Nanobody design against a RelE/ParE family toxin

The target is a RelE/ParE family toxin from a type II toxin-antitoxin system of Gammaproteobacteria. The binding site centres on a helical stretch of the toxin and takes in neighbouring loops and a strand.

Target sequence: MNKRRIVFSPRASERLAQIATFLSEQGLSNAFIINYLQQFERWLNQVLIEFPDSGIPMPEFGAEIRKVCYKKYSFVYRVTASQIEILTVYRENLP

Starting nanobody: QVQLVESGGGSVQAGGSLRLSCVASGDTSSIYSLGWFRQAPGKEREGVAALVLDVGETYYADSVKGRFTVSLDNAKNTVYLQMNSLKPEDTALYYCAAVGLTSSSGSGFRNADYWGQGTQVTVSA

Predicted structure:
């Protein structure tokens, strides 16, 4: 019944790829970057699947749109009956 | 391995308070998150509150926000659930649960690695 899954929109997937490229350009190893991005997914699964309403509502963008923050990254998401869709990912103050 | 032992359950009238405790023992340094689930008769088990140790943040089901508080005493490896303004619909068997650092990331808190035996909370009208 509570079988919601985290899915990443094309936009969110593109943003994660851009973050990975940025970290690589800073000289971080592929192993570090992979582990770093896996921490995002682990955290999202731990929090949002069980507590989908824990994010800050963003009603200006839509009735079921919310935002959560982890390690200075913001994850904008939407909750439906079957999914938690990550719509985008951003970090404030990132050049 | 980790063992979890709950205590503090009981019967109370609506509007009352209870404090549940969950003592973690064993390899507690390997825990990623700790928290509470509950299950009422004929209903699915639901998450109540959790503490993610990586960031030190707490999370709550909407039905308990403002009434329940989860906290951790690191020195005693004990997580607490303070339950205030209790309602008959809070009646359930309450379980402590923990997810380990090496757990599958796709499983989430619902598929925690370690579970306590449960402690009964009964709230009468």

Residues are numbered sequentially along each chain, without an antibody numbering scheme. All structures and outcomes here are computed, and none has been tested experimentally. Each variant makes replacements in the current lead, initially the starting nanobody, and is compared with it.

Q: The first variant combines Y32N, V55A, F109Y and R110F. In the binder, CDR1 Tyr32 rests against target Arg42 and Gln46, and CDR2 Val55 against target Tyr70. CDR3 Phe109 and Arg110 both touch target Glu50, the arginine through a salt bridge. What happens?

A: The variant is predicted to bind far worse, with no reliable placement on the target. Smaller side chains at 32 and 55 and the lost positive charge could all contribute, but their effects cannot be separated.

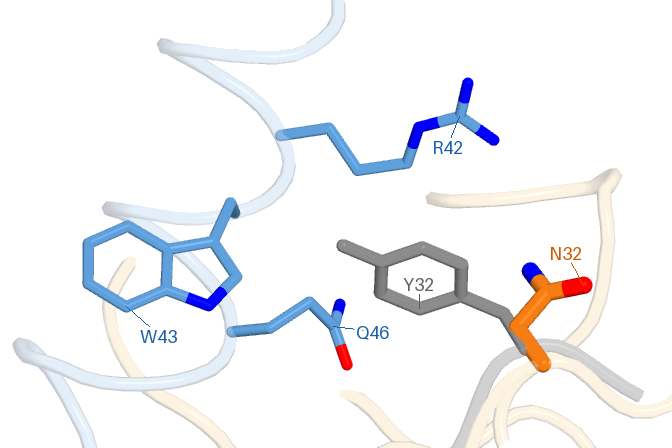
Y32N near target Arg42, Trp43 and Gln46, overlaid on the earlier pose, with the old side chain gray, the new one orange and target residues blue. Dashes in these pictures mark polar contacts in a single prediction; the discussion ignores those that don't recur across predictions.

Q: What does V55R do alone, where binder Val55 lies against target Tyr70?

A: Predicted affinity falls sharply, and the complex has no dependable pose. A long, positive side chain probably suits this spot poorly, since target Lys71 and Lys72 follow the tyrosine.

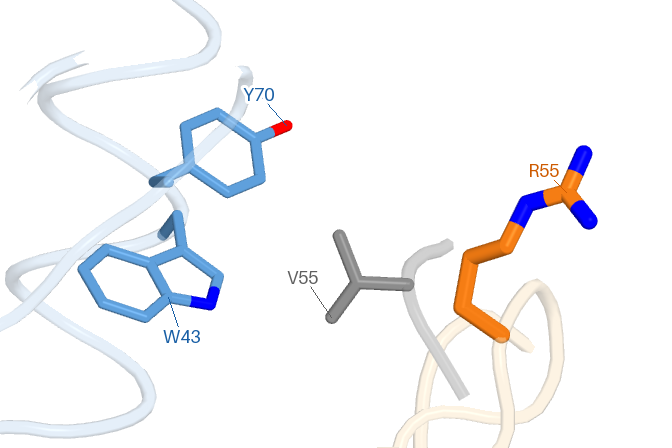
V55R near target Trp43 and Tyr70, overlaid on the earlier pose.

Q: Binder Ser107, in CDR3, has no lasting contact with the target. How does S107T fare?

A: It is predicted to bind better and becomes the current lead. The backbone of Thr107 hydrogen-bonds to target Gln46, while binder Ser105 gains packing against target Glu41 and a backbone-to-backbone hydrogen bond with target Arg42. Threonine's extra methyl group may steady the loop in a shape that fits the helix.

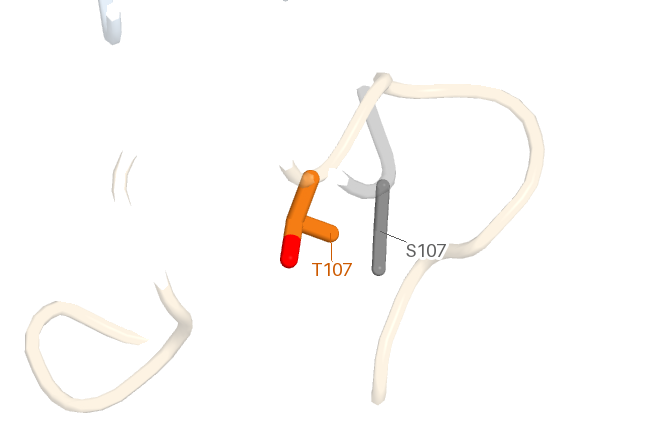
S107T, with no target residue close enough to be drawn.

Q: Next come S33Q, S103E, S105K and T107L. Binder Ser33 and the Thr107 backbone hydrogen-bond to target Gln46, and Ser103 grazes target Arg42. Ser105 nestles against target Gln38, Glu41 and Arg42, with hydrogen bonds to Glu41, Arg42 and Asn45. What is the result?

A: Predicted affinity drops steeply, and no convincing pose emerges. Every replacement is larger than the original, so crowding against the helix is plausible, though no single one can be blamed.

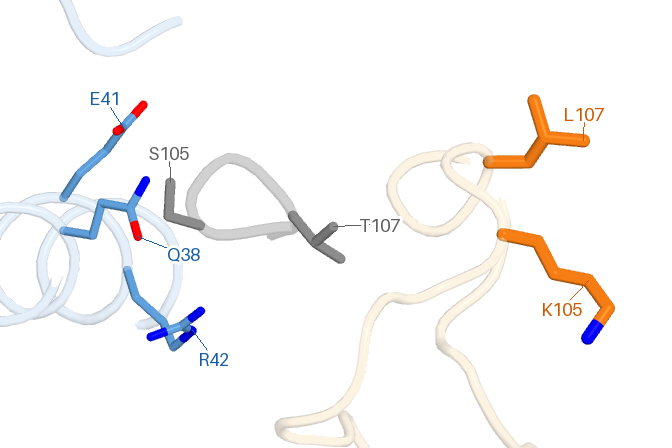
S105K and T107L near target Gln38, Glu41 and Arg42, overlaid on the earlier pose.

Q: S33Y and A50F add aromatic rings where binder Ser33 hydrogen-bonds to target Gln46 and CDR2 Ala50 touches target Phe51. How does the pair do?

A: It is predicted to bind much worse, and its position is uncertain. These small residues probably leave too little room for one or both rings.

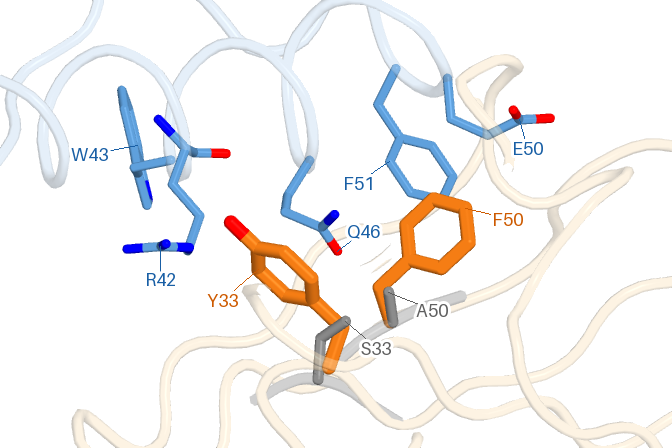
S33Y and A50F near target Arg42, Trp43, Gln46, Glu50 and Phe51, overlaid on the earlier pose.

Q: Consider D54E, Y59P, S104K and G108M. In the binder's CDR2, Asp54 hydrogen-bonds to target Tyr70 and pairs with Lys71, while Tyr59 hydrogen-bonds to target Trp43 and lies against Trp43, Val47 and Phe51. In CDR3, Ser104 brushes target Arg42, and Gly108 brushes target Asn45 and Gln46. What follows?

A: The variant is predicted to bind worse, and it docks differently. Binder Glu54 forms salt bridges with target Lys72 and Arg91, Pro59 meets target Gly27, and Lys104 and Met108 find no steady partner. Losing the tyrosine's grip on the hydrophobic patch may explain the move, though it is not tested alone.

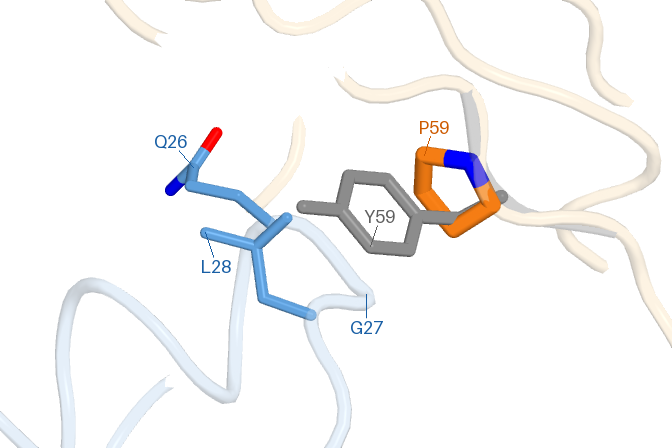
Y59P near target Gln26, Gly27 and Leu28, with the earlier binder overlaid on the variant's pose.

Q: Binder Phe109 sits against target Glu50. What does the larger ring of F109W do?

A: Predicted affinity falls. Trp109 still touches target Glu50 and adds packing and a hydrogen bond to the backbone at target Gln46. However, binder Ser105 loses its hold on target Glu41 and its backbone bond with Arg42. The bulkier ring seems to gain local contacts by displacing another part of the loop.

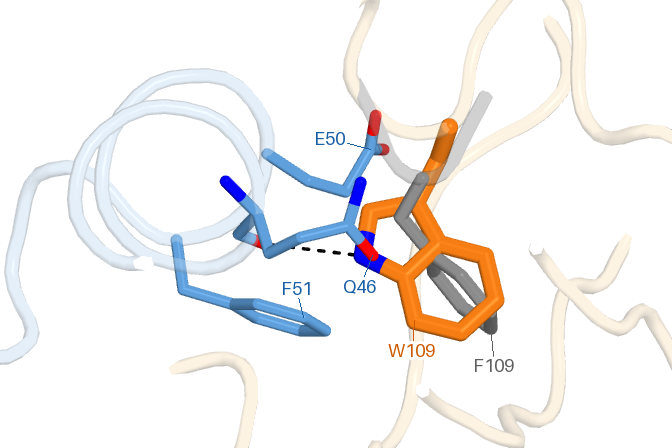
F109W near target Gln46, Glu50 and Phe51.

Q: V99T and T107S alter CDR3, where binder Val99 rests on target Gln46 and the Thr107 backbone hydrogen-bonds to it. What is the effect?

A: The variant is predicted to bind far worse. Thr99 still touches target Gln46, but Ser107 has no steady contact, and binder Ser105 loses its hydrogen bonds to target Glu41 and Arg42 and its packing on Arg42. Undoing S107T probably explains part of this, and a polar group at 99 may add to the cost.

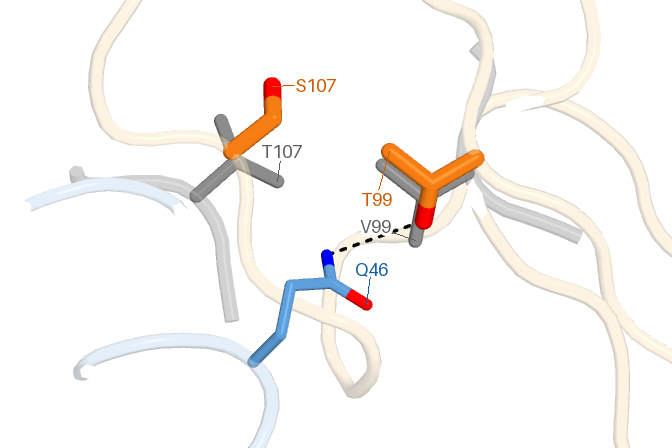
V99T and T107S near target Gln46.

Q: Now take Y32F, V55R, G108N and F109L. Binder Tyr32 contacts target Arg42 and Gln46, and Val55 contacts target Tyr70 and Lys71. Gly108 skims target Asn45 and Gln46, and Phe109 meets target Glu50. How does this set compare?

A: Predicted affinity is much lower, with no trustworthy pose. V55R has a similar effect alone and may be enough here, so little is learned about the others.

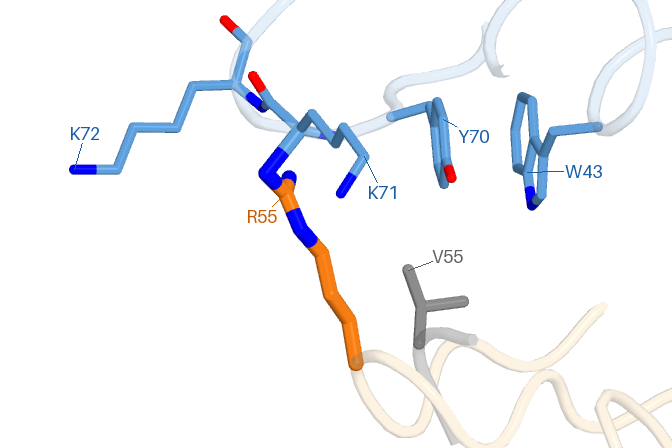
V55R near target Trp43, Tyr70, Lys71 and Lys72.

Q: Y32F and Y59F each remove a hydroxyl. Binder Tyr32 lies on target Arg42 and Gln46, while Tyr59 covers target Trp43, Val47 and Phe51 and hydrogen-bonds to Trp43. What changes?

A: The variant is predicted to bind far worse and lacks a settled pose. Both rings remain, so at least one hydroxyl appears to matter. The bond to target Trp43 makes that of Tyr59 the likelier candidate.

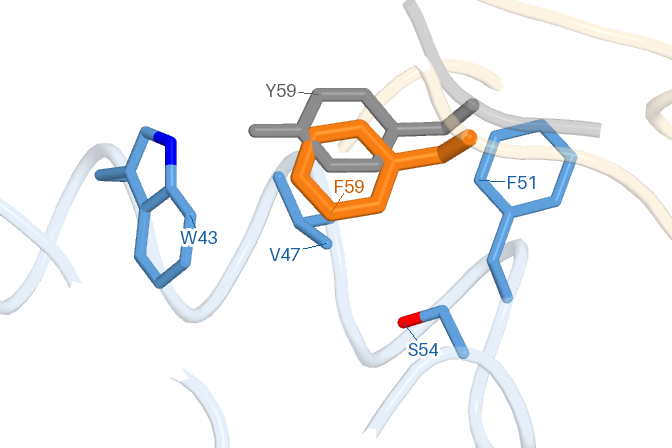
Y59F near target Trp43, Val47, Phe51 and Ser54.

Q: Binder Thr107 bonds to target Gln46 through its backbone. What comes of T107I?

A: Predicted affinity falls a long way, and the binder cannot be placed reliably. A backbone contact does not itself explain this. Since serine also does less well, the loop may need both threonine's compact branch and its hydroxyl.

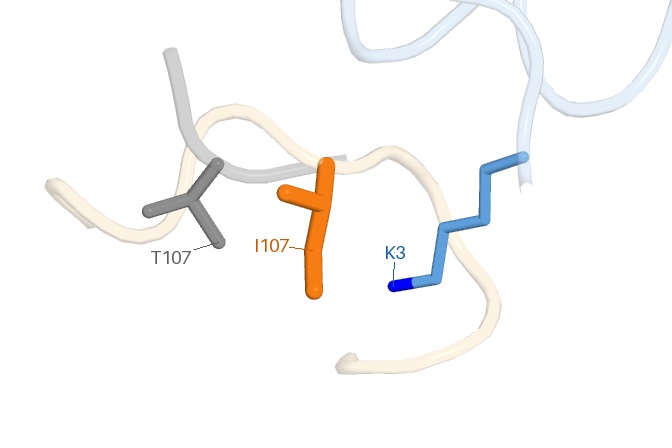
T107I near target Lys3.

Q: G108L is paired with R110H. Binder Gly108 lightly touches target Asn45 and Gln46, and Arg110 lies against target Glu50 and the like-charged Lys3. What is the outcome?

A: The pair is predicted to bind much worse, with no clear pose. Leucine may crowd the loop, or the shorter, mostly neutral histidine may be a poor partner for target Glu50.

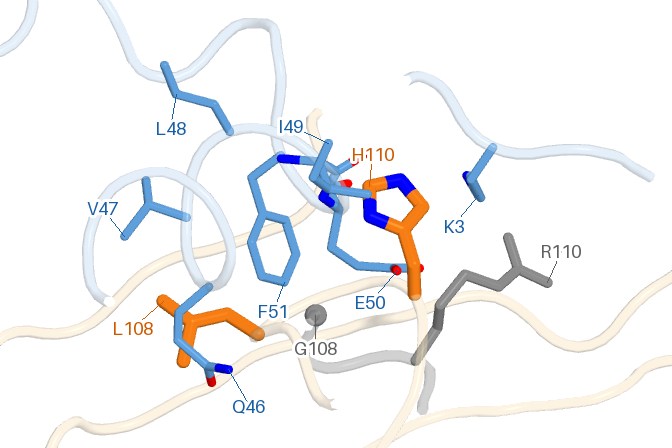
G108L and R110H near target Lys3, Gln46, Ile49 and Glu50, overlaid on the earlier pose.

Q: Binder Ala50 touches target Phe51. How does A50E perform?

A: Predicted affinity drops heavily, and no credible pose is found. Glutamate probably forces both bulk and charge into a tight hydrophobic contact, in keeping with the earlier variant carrying A50F.

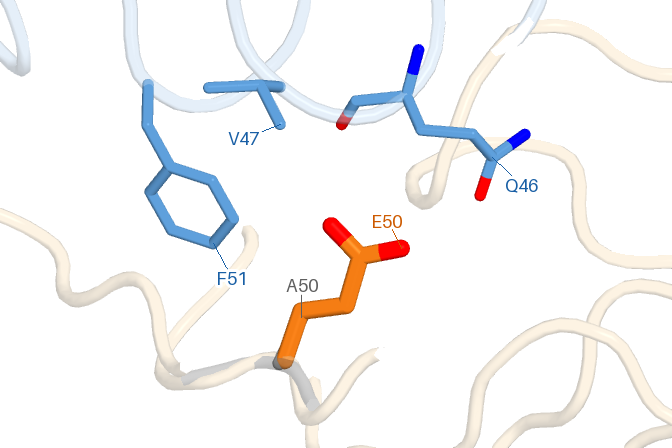
A50E near target Gln46, Val47 and Phe51, overlaid on the earlier pose.

Q: F109N puts a small polar side chain where binder Phe109 meets target Glu50. What results?

A: The variant is predicted to bind far worse, and its docking is uncertain. The position probably needs hydrophobic bulk, although tryptophan suggests an upper limit.

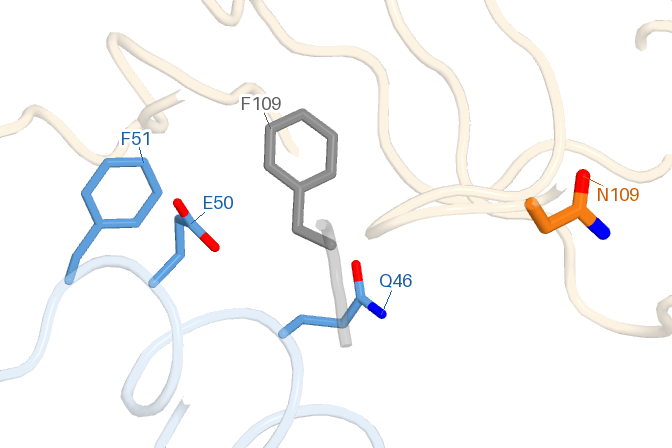
F109N near target Gln46, Glu50 and Phe51, overlaid on the earlier pose.

Q: What about S105P with F109M? Binder Ser105 sits on target Gln38, Glu41 and Arg42 and hydrogen-bonds to Glu41, Arg42 and Asn45, while Phe109 touches target Glu50.

A: Predicted affinity rises, making this the current lead. Pro105 keeps the packing and the backbone bond to target Asn45 but gives up the other hydrogen bonds, and Met109 rests on target Gln46. Binder Glu44 loses a hydrogen bond to the backbone of target Met1. Proline may stiffen the loop and methionine may fit more flexibly, but neither can be credited alone.

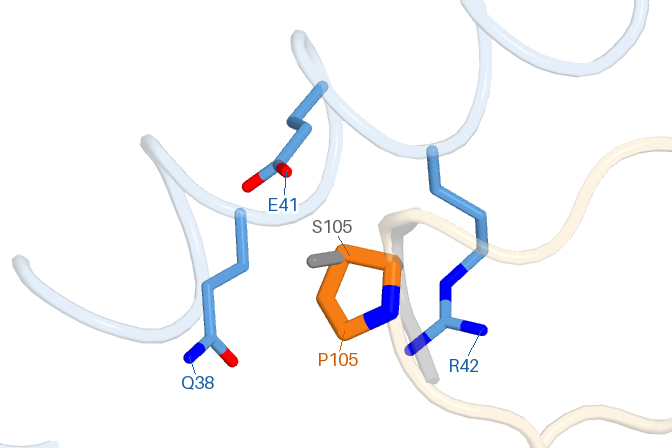
S105P near target Gln38, Glu41 and Arg42.

Q: S33N comes with E57Q. Binder Ser33 hydrogen-bonds to target Gln46, and CDR2 Glu57 grazes target Trp43. How do they fare?

A: The variant is predicted to bind much worse. Asn33 keeps the hydrogen bond, and Gln57 brushes target Cys69 and Tyr70. Binder Tyr32 trades packing on target Gln46 for a hydrogen bond to Tyr70, and binder Gly47 and Pro105 lose backbone bonds to target Glu50 and Asn45. New contacts from binder Val52 to target Val47 and binder Lys65 to target Asp53 apparently cannot offset what looks like a shift along the helix.

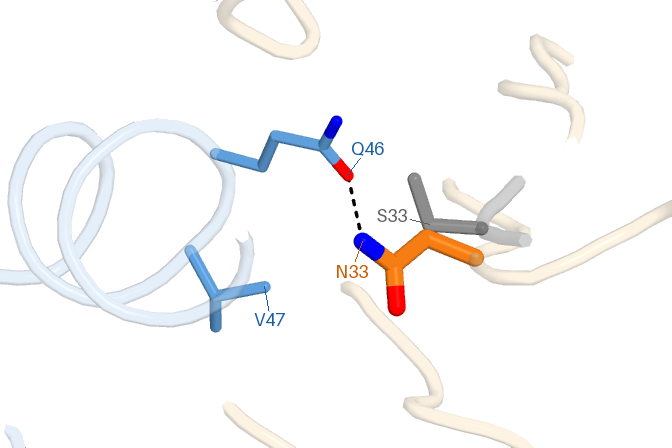
S33N near target Gln46 and Val47.

Q: Consider V52I, G56S, G108T and N111E. In the binder, CDR2 Val52 only skims target Trp43, Gln46 and Val47, and Gly108 skims target Asn45 and Gln46. Gly56 in CDR2 and Asn111 in CDR3 have no steady contacts. What happens?

A: The variant is predicted to bind better and becomes the current lead. Ile52 packs against target Val47 and Thr108 against target Ile49, while Glu111 grazes target Lys3 and Ser56 has no steady partner. In the framework, Ala61 meets target Phe51 and Lys65 hydrogen-bonds to the backbone of target Asp53. Modest growth into gaps beside hydrophobic residues is a plausible reason, though no replacement is isolated.

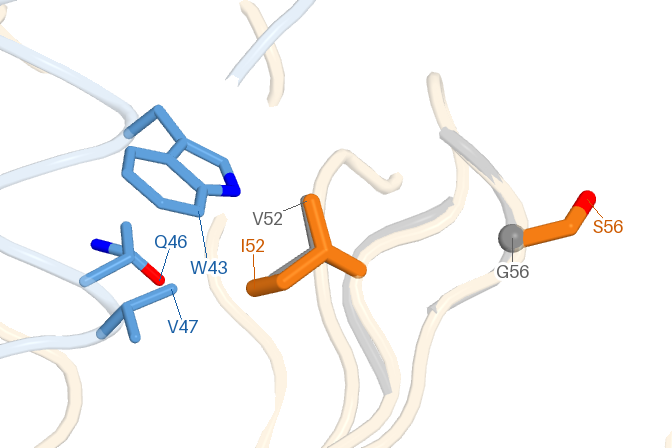
V52I and G56S near target Trp43, Gln46 and Val47.

This last lead is the best design overall, carrying V52I, G56S, S105P, S107T, G108T, F109M and N111E. It is predicted to bind far better than the starting nanobody, and its interface is modelled with confidence.

Final nanobody: QVQLVESGGGSVQAGGSLRLSCVASGDTSSIYSLGWFRQAPGKEREGVAALILDVSETYYADSVKGRFTVSLDNAKNTVYLQMNSLKPEDTALYYCAAVGLTSSPGTTMREADYWGQGTQVTVSA

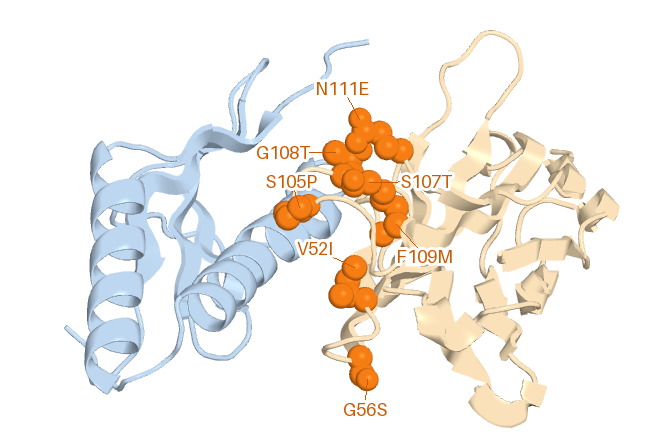
The whole final complex, with the target pale blue, the binder pale orange and side chains that differ from the start as orange spheres.

The predictions favor a binder that follows the target helix closely. For the hydrophobic patch of target Trp43, Val47 and Phe51, they favor tyrosine at binder position 59, with its hydroxyl, and a small residue at 50, and they accommodate isoleucine at 52. Target Gln46 is surrounded by binder Tyr32, Ser33, Val99, Met109 and the backbone of Thr107. Threonine is the preferred residue tried at 107, and 109 appears to need a medium-sized hydrophobic side chain. Compact Pro105 suits target Gln38, Glu41 and Arg42, as Thr108 suits target Ile49. At the edges, the best design pairs binder Arg110 with target Glu50 and binder Asp54 with target Lys71, although neither salt bridge is tested alone.

The predictions argue against arginine at binder position 55, glutamate at 50, isoleucine at 107 and tryptophan or asparagine at 109. Less certainly, since these come in combinations, they discourage enlarging Ser33 or removing the hydroxyls of Tyr32 and Tyr59. Overall they favor small additions beside light contacts that leave CDR3 seated on the helix.